# Editing a minibinder against a Ruminococcus gnavus esterase

The starting design was a 73-residue minibinder that lay against its target, a GDSL-type esterase/lipase family protein from Ruminococcus gnavus, mainly through one strand and one helix. All structures and binding outcomes here were computed, not measured in a laboratory.

Target sequence: MYNRGVGGFTTDDMLENMDVQVFDTEPSKIFINIGTNDISNPSISFEEALTHTITNYEKILVQTKEKLPETQVYMMAYYPVKEDAPLPKGEWGRTMFKNRNNTNIPIANEEVKKLADKFGYTYIDVNNGLTDVNGNLKEEYTIEGVHMYANAYRCVLENLKQYL

Starting binder: MDEESREQLELYAEALFALEAGDEEEFEELFEELEEIEPNPEFEPTPDDAAFATIRLPDGEKVFIIMVFSVPR

Here is the predicted structure of the unmutated complex.
């Protein structure tokens, strides 16, 4: 069994919940952002975390195509982080950017885009307007470098509107 | 999807994003607005570390949204 080593909802959790939460309701559209917490797993390398994430994401998409062949699926880019934020105390501060950082996130986003293309689904880069000139999540958008305030999510929503 | 359904979907997405941000006041305001328009008992956006829901729209369309929290422990 894969040891998550992380807090938050993962691709493993998604796979466990899909029949009841998603497939039984028979949605015509799915908007999904999943895997950021898998990638952040500080117990393994980024390469191992990414492989796990994409393997599970692909399982999610295989099941979705099989069970809901007519459903439109919209797969969102992972949000950027602010790596130069003051670090919180404790284990979170020591590990929060080990794997989930602005070098690795674009690599993960490219893999998600490839999955969308492979299944004929839509990749949405929701991140326009979120970053400063250095590529960090804007200071005013984040509590501590990862979690975003509502104003950041209004920016995300603006990037999503054409697909709704 | 008709205009009413699209407008409701935007409000549902905004409410889920408020929940993702931990903005309980904004979530409650948006949820109250949605219930005044049309109650949706299937909209139960939990658990603590994710915001997801199936949204049934006036035109009969159903949309599933998952917006995953990036929470510290």
């Amino acid at each position: 069994m894969y040891n998550r080593g992380v807090g938050g909802f993962t691709t493993d959790d998604m796979l466990e919940n899909m029949d009841v939460q998603v497939f039984d309701t028979e949605p015509s559209k799915i908007f999904i952002n999943i895997g950021t917490n898998d990638i952040s797993n500080p117990s393994i390398s980024f390469e191992e975390a990414l492989t796990h994430t994409i393997t599970n994401y692909e399982k999610i998409l295989v099941q979705t195509k099989e069970k809901l062949p007519e459903t439109q699926v919209y797969m969102m880019a992972y949000y950027p982080v602010k790596e130069d934020a003051p670090l919180p105390k404790g284990e979170w501060g020591r590990t929060m950017f080990k794997n989930r950082n602005n070098t690795n996130i674009p690599i993960a986003n490219e893999e998600v885009k490839k999955l969308a293309d492979k299944f004929g689904y839509t990749y949405i880069d929701v991140n326009n307007g979120l970053t400063d000139v250095n590529g960090n999540l804007k200071e005013e958008y984040t509590i501590e470098g990862v979690h975003m305030y509502a104003n950041a999510y209004r920016c995300v929503l603006e990037n999503l509107k054409q697909y709704l | 999807m008709d205009e009413e359904s699209r407008e409701q979907l935007e409000l549902y997405a905004e409410a889920l994003f408020a929940l993702e941000a931990g903005d309980e006041e904004e979530f409650e305001e948006l949820f109250e607005e949605l219930e005044e328009i049309e109650p949706n008992p299937e909209f139960e956006p939990t658990p603590d570390d994710a915001a997801f829901a199936t949204i049934r729209l006036p035109d009969g369309e159903k949309v599933f949204i998952i917006m995953v929290f990036s929470v510290p422990r």

The binder's third strand paired backbone to backbone with the target strand running from Lys29 to Asn33. Its first helix rested on the target's Tyr153, Leu157, Leu160 and Leu164, while its second strand covered target Phe9. Each design was built on the running best, initially this one, and edits were carried forward only if predicted binding improved.

## E14V

E14V is worth a look, because it sharply impaired predicted binding. Binder Glu14, in the first helix, had rested against target Leu157, whereas valine only grazed that residue and Arg154. Valine's shorter reach and poorer fit to a helix may both have mattered.

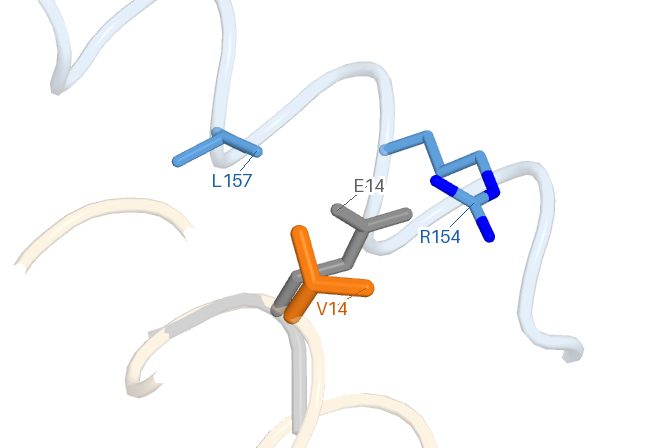
E14V beside target Arg154 and Leu157, with the old side chain gray, the new one orange and target residues blue. The close-ups each come from a single predicted structure, whose polar contacts are dashed; the text follows the consensus of the predictions, so the two can differ.

## D49H

With D49H, the binder was predicted to grip the target far worse. In the second strand, binder Asp49 had touched target Gly8 and Phe9 and hydrogen-bonded to the latter's backbone. Histidine made no lasting contact, which suggests that an anchor on this target loop was lost.

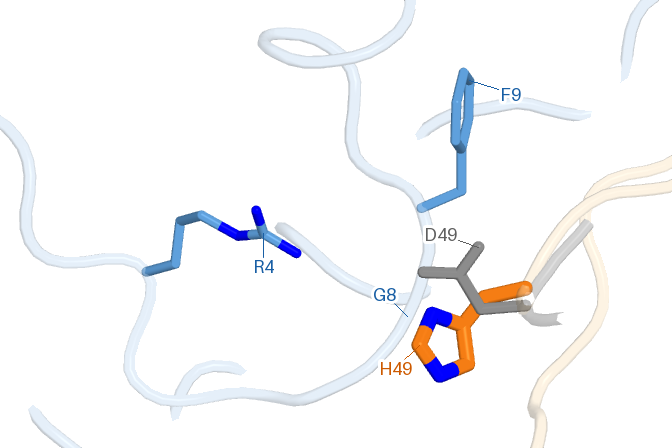
D49H near target Arg4, Gly8 and Phe9.

## P72W

The modelled interaction of the P72W variant lost strength against the running best. Pro72, in the binder's tail, had lain against target Trp92. Tryptophan settled on target His147 instead, apparently a poor exchange despite its larger surface.

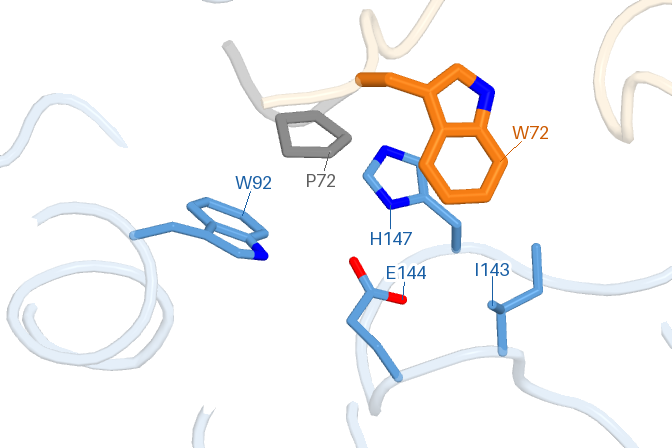
P72W with target Trp92, Ile143, Glu144 and His147.

## A13F

With A13F in place, the binder was expected to bind better. Ala13, in its first helix, had scarcely reached target Leu157. Phenylalanine contacted target Phe31, Leu160 and Leu164, probably filling a hydrophobic gap between the target's strand and helix. This design became the running best.

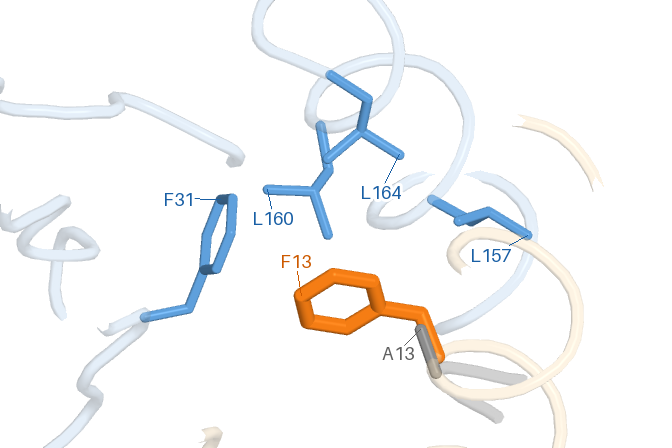
A13F among target Phe31, Leu157, Leu160 and Leu164.

## A21F

A21F yielded a looser binder in the predictions. Ala21, at the end of the binder's first helix, had touched target Ala150 and Tyr153. Phenylalanine traded Tyr153 for target Tyr149, and binder Glu26 lost its salt bridge to target Arg154. The ring may have been too bulky for the original spot.

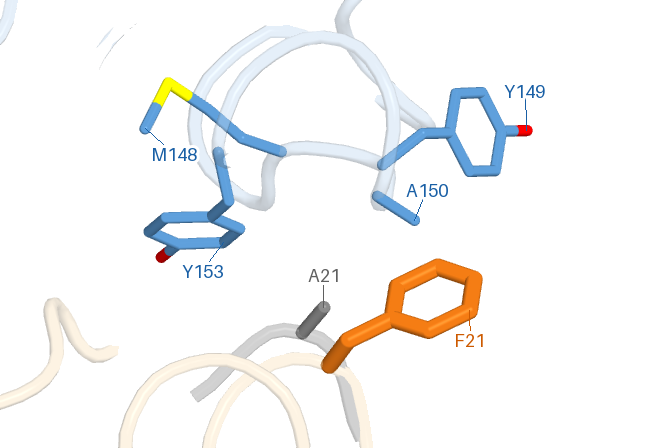
A21F beside target Met148, Tyr149, Ala150 and Tyr153.

## E10I+T46R+I66V+M67Q

For E10I+T46R+I66V+M67Q, predicted affinity went up. In the binder's first helix, Ile10 kept glutamate's contacts with target Lys161 and Leu164 and added Leu157. In its first strand, Arg46 lay on target Phe9, as threonine had.

In the binder's third strand, Val66 let go of target Phe9 but retained Met14, Ile32 and the backbone pairing. Binder Gln67 exchanged methionine's contact with target Met76 for one with Asn33 and a hydrogen bond to Tyr79. Extra hydrophobic cover and the new polar bond could both have helped, but no edit was tested alone. All four joined A13F in the running best.

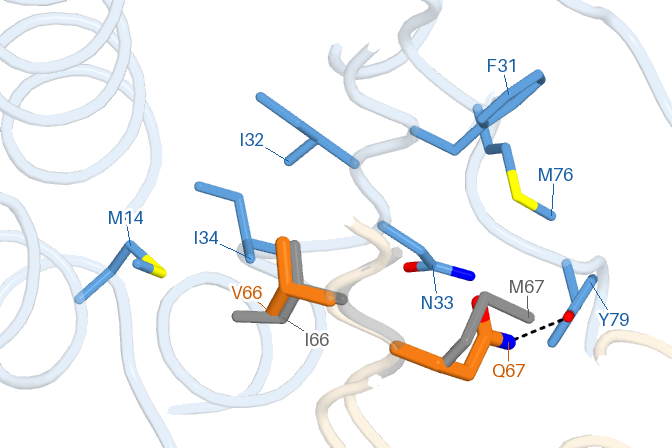
I66V and M67Q with target Met14, Ile32, Asn33, Met76 and Tyr79.

## V63T

V63T merits a look, because it impaired computed binding. Threonine, in the binder's third strand, touched target Lys29 and Phe31 just as valine had. The two are similar in shape, so the likely cost was placing a hydroxyl against a nonpolar surface.

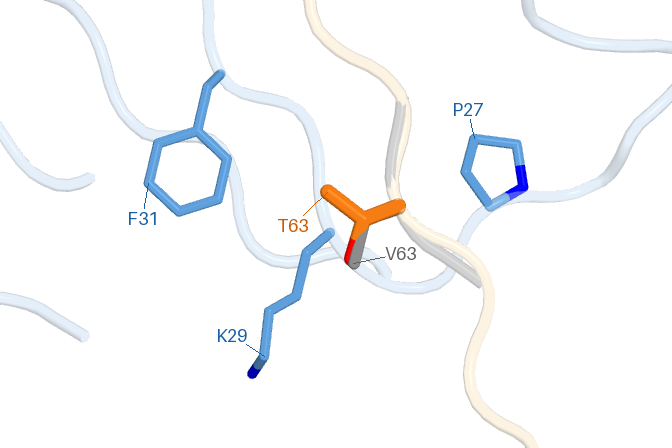
V63T near target Pro27, Lys29 and Phe31.

## V63W

With V63W, the modelled grip stayed about the same. Tryptophan kept target Lys29 and Phe31 and also reached Tyr74, while binder Leu9 lost target Phe31. The position seemed to tolerate a larger hydrophobic group without profiting from it, and valine stayed.

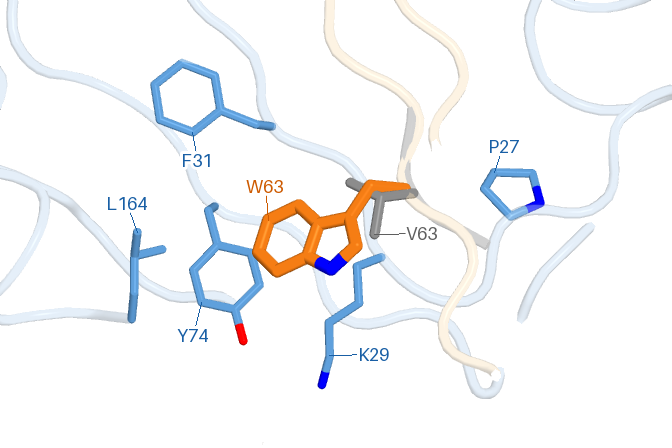
V63W with target Lys29, Phe31, Tyr74 and Leu164.

## R6G+I10W+F64Q+V71T

The predicted interaction of the R6G+I10W+F64Q+V71T variant was weaker than that of the running best. In the binder's first helix, Gly6 gave up arginine's hydrogen bonds to the target backbone at Lys161 and Leu164, while Trp10 added target Glu158. In the tail, Thr71 kept its backbone bonds and touched target Gly7.

Binder Gln64 preserved the strand pairing but lost phenylalanine's contacts with target Val22 and Ile30. A polar amide probably suited that hydrophobic patch poorly, though its share of the loss is unknown.

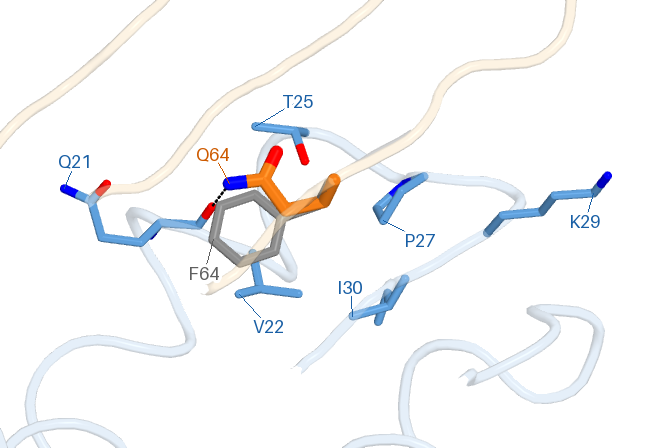
F64Q among target Gln21, Val22, Pro27 and Ile30.

## L9A+E61A+I65L+S70A

With L9A+E61A+I65L+S70A in place, binding was expected to be much worse. Binder Ala9 touched target Leu164 instead of Phe31, and binder Leu65 only brushed the Phe31 ring that isoleucine had leaned on. Binder Ala61 lost the bonds to target Ser28 and Lys29, and binder Ala70 the bond to target Thr36. The whole binder shifted, perhaps because several supports went at once.

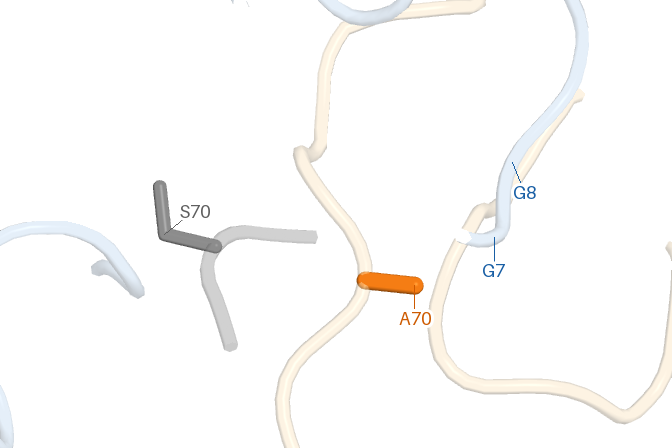
S70A near target Gly7 and Gly8, with the old binder laid onto the new pose.

## F69V

F69V gave a looser binder by computation. At this end of the binder's third strand, both residues made the same backbone hydrogen bond to target Asn37, so their own contacts do not explain the result. Neighboring Val68 lost its pairing with target Asn33, hinting at an indirect effect.

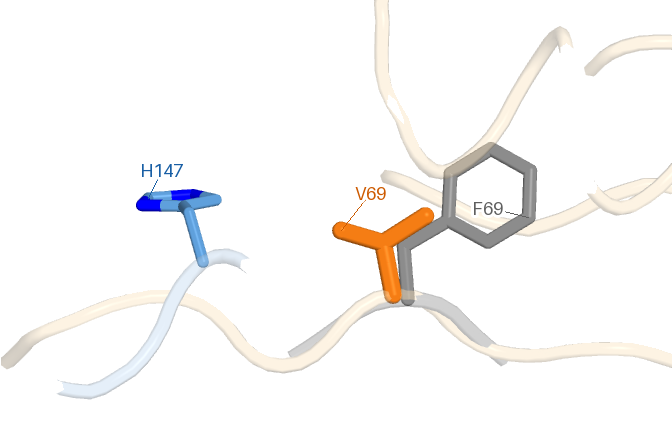
F69V near target His147.

## E61V

For E61V, predicted affinity was essentially flat. Binder Glu61, at the start of the third strand, had made a hydrogen bond to target Ser28 and a salt bridge with Lys29, while valine simply rested on that lysine. Those polar bonds apparently added little, as is common where water competes for them. Glutamate stayed.

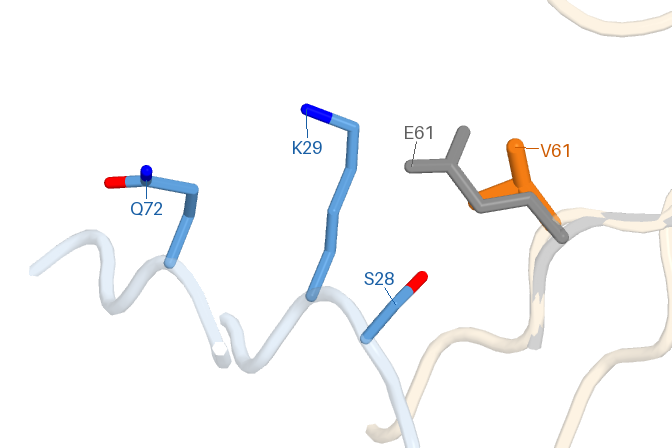
E61V beside target Ser28, Lys29 and Gln72.

## A21P+G22A+A50L+F64W

A21P+G22A+A50L+F64W deserves a look, because it greatly impaired modelled binding. Binder Pro21 lost alanine's contacts with target Ala150 and Tyr153, and binder Glu20 lost its hydrogen bond to that tyrosine. The binder's loop position 22 still had no lasting contact, its Leu50 stayed on target Phe9, and its Trp64 added target Met14. Proline may have distorted the helix end, but it was not tested separately.

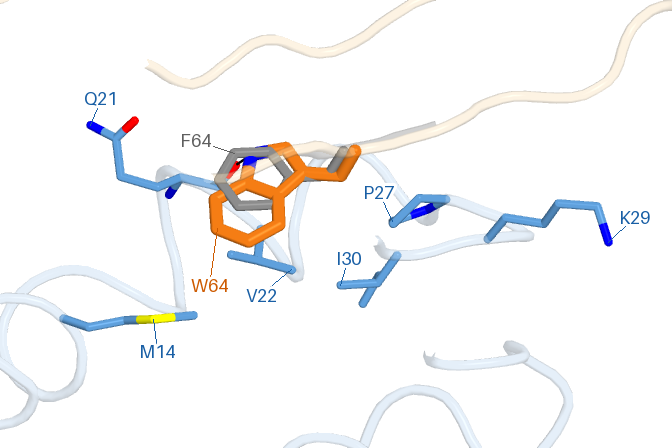
F64W among target Met14, Gln21, Val22, Pro27 and Ile30.

## F17I+D48V+F69N+P72N

With F17I+D48V+F69N+P72N, the predicted grip was far worse. Phe17, in the binder's first helix, had spanned target Tyr153, Val156, Leu157 and Leu160, whereas isoleucine reached only Tyr153. Binder Val48 lost the backbone pairing with target Phe9, binder Asn69 the bond to target Asn37, and binder Asn72 the contacts with target Glu144 and Val146. With losses at every site, none can be singled out.

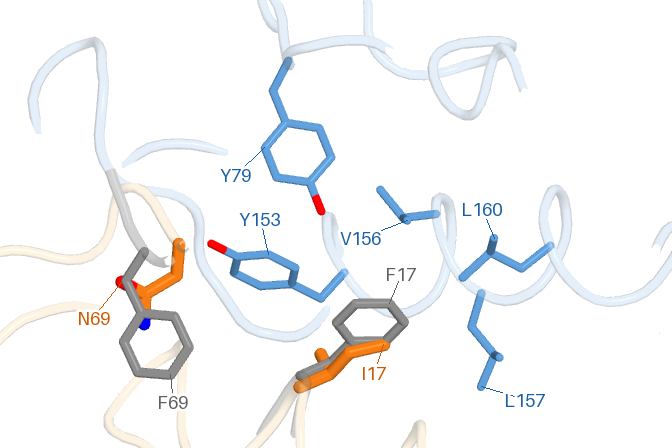
F17I and F69N with target Tyr79, Tyr153, Val156, Leu157 and Leu160.

## F13L

The computed interaction of the F13L variant lost a great deal of strength. Leucine touched target Leu157 and Leu164 but no longer reached Phe31 or Leu160. Together with A13F, this suggests that the gap needed the reach and flat face of an aromatic ring, beyond mere hydrophobicity.

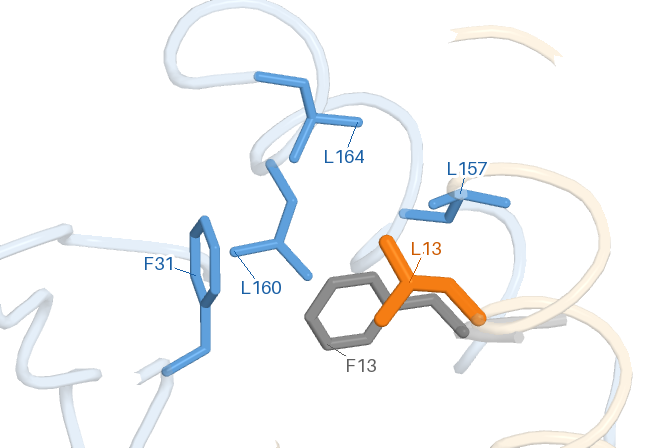
F13L among target Phe31, Leu157, Leu160 and Leu164.

## Q67H

With Q67H in place, the binder was expected to bind much worse. Histidine kept glutamine's contact with target Asn33 and hydrogen bond to Tyr79, and added Met76 and Tyr153. However, binder Glu20 lost its bond to target Tyr153. The rigid ring may have disturbed its surroundings, though the contacts do not clearly explain so large a drop.

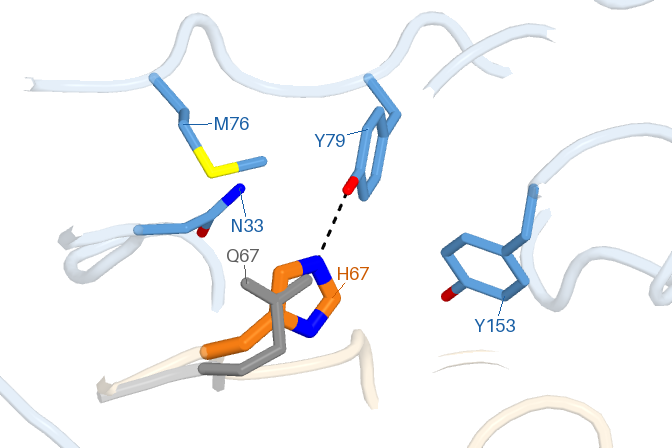
Q67H with target Asn33, Met76, Tyr79 and Tyr153.

## E14D+R46A+F64W+S70I

E14D+R46A+F64W+S70I yielded a far looser binder in the predictions. Binder Asp14 still touched target Leu157, but binder Ala46 lost target Phe9. Binder Trp64 traded target Gln21 for Met14, and binder Ile70 replaced the hydrogen bond to target Thr36 with contacts to Arg100, Val146 and His147. Both designs containing F64W fared badly, but neither isolated it.

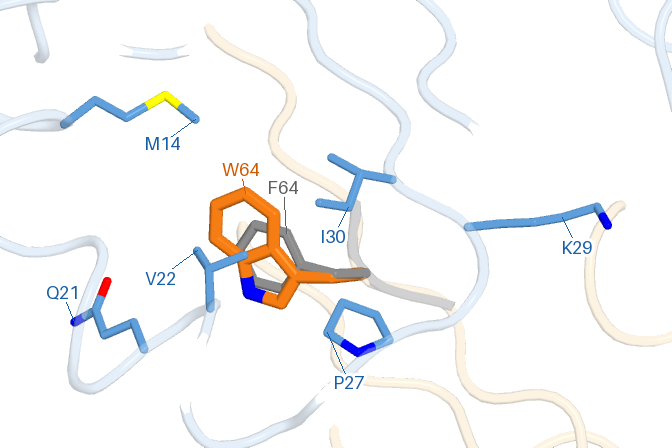
F64W beside target Met14, Gln21, Val22, Pro27 and Ile30.

## A21I

For A21I, predicted affinity held about level. Isoleucine touched target Ala150 and Tyr153 just as alanine had. Phenylalanine and proline had both lost that tyrosine, so keeping it may matter more than adding bulk. Alanine stayed.

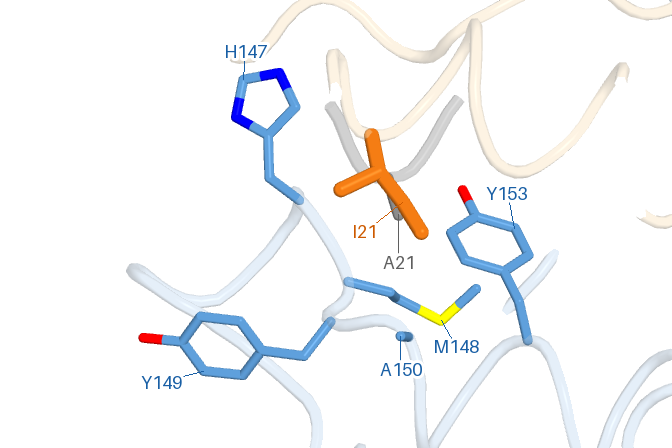
A21I near target Tyr149, Ala150 and Tyr153.

## What this target wants from a binder

The overall best design carried E10I+A13F+T46R+I66V+M67Q. It was predicted to bind far better than the start, with a confidently modelled interface.

Final binder: MDEESREQLILYFEALFALEAGDEEEFEELFEELEEIEPNPEFEPRPDDAAFATIRLPDGEKVFIVQVFSVPR

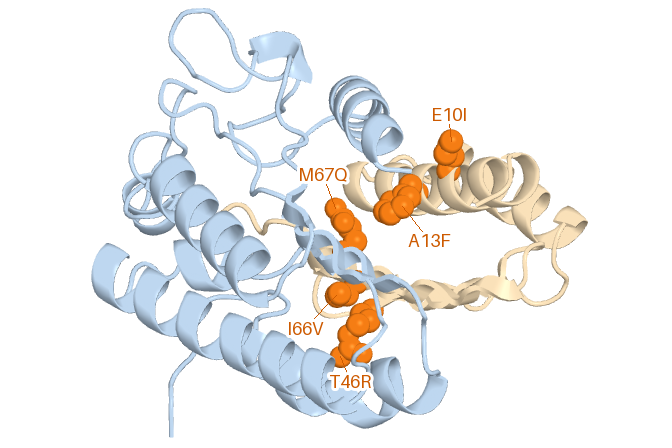
The final complex, with the target pale blue, the binder pale orange and side chains that differ from the start as orange spheres.

The predictions favored a binder strand paired with the target's Lys29 to Asn33, alongside a helix covering the hydrophobic surface around target Phe31, Leu157, Leu160 and Leu164. On that binder helix, the clearest preference was for aromatic Phe13. Ile10 and Phe17 extended the hydrophobic face, though neither was tested alone, and glutamate beat valine at position 14.

Along the binder's third strand, the predictions favored a hydrophobic residue at 63, glutamine over histidine at 67 and phenylalanine over valine at 69. Less directly, they supported Phe64 against target Val22 and Ile30. They also favored keeping binder Asp49 by the target's Gly8 loop and Pro72 in the tail, while the charge at binder position 61 appeared dispensable.

The binder changes to avoid, by these predictions, were a smaller side chain at 13, histidine at 49 or 67, a hydroxyl at 63, and large aromatic rings at 21 or 72. Touching more of the target did not by itself improve predicted binding.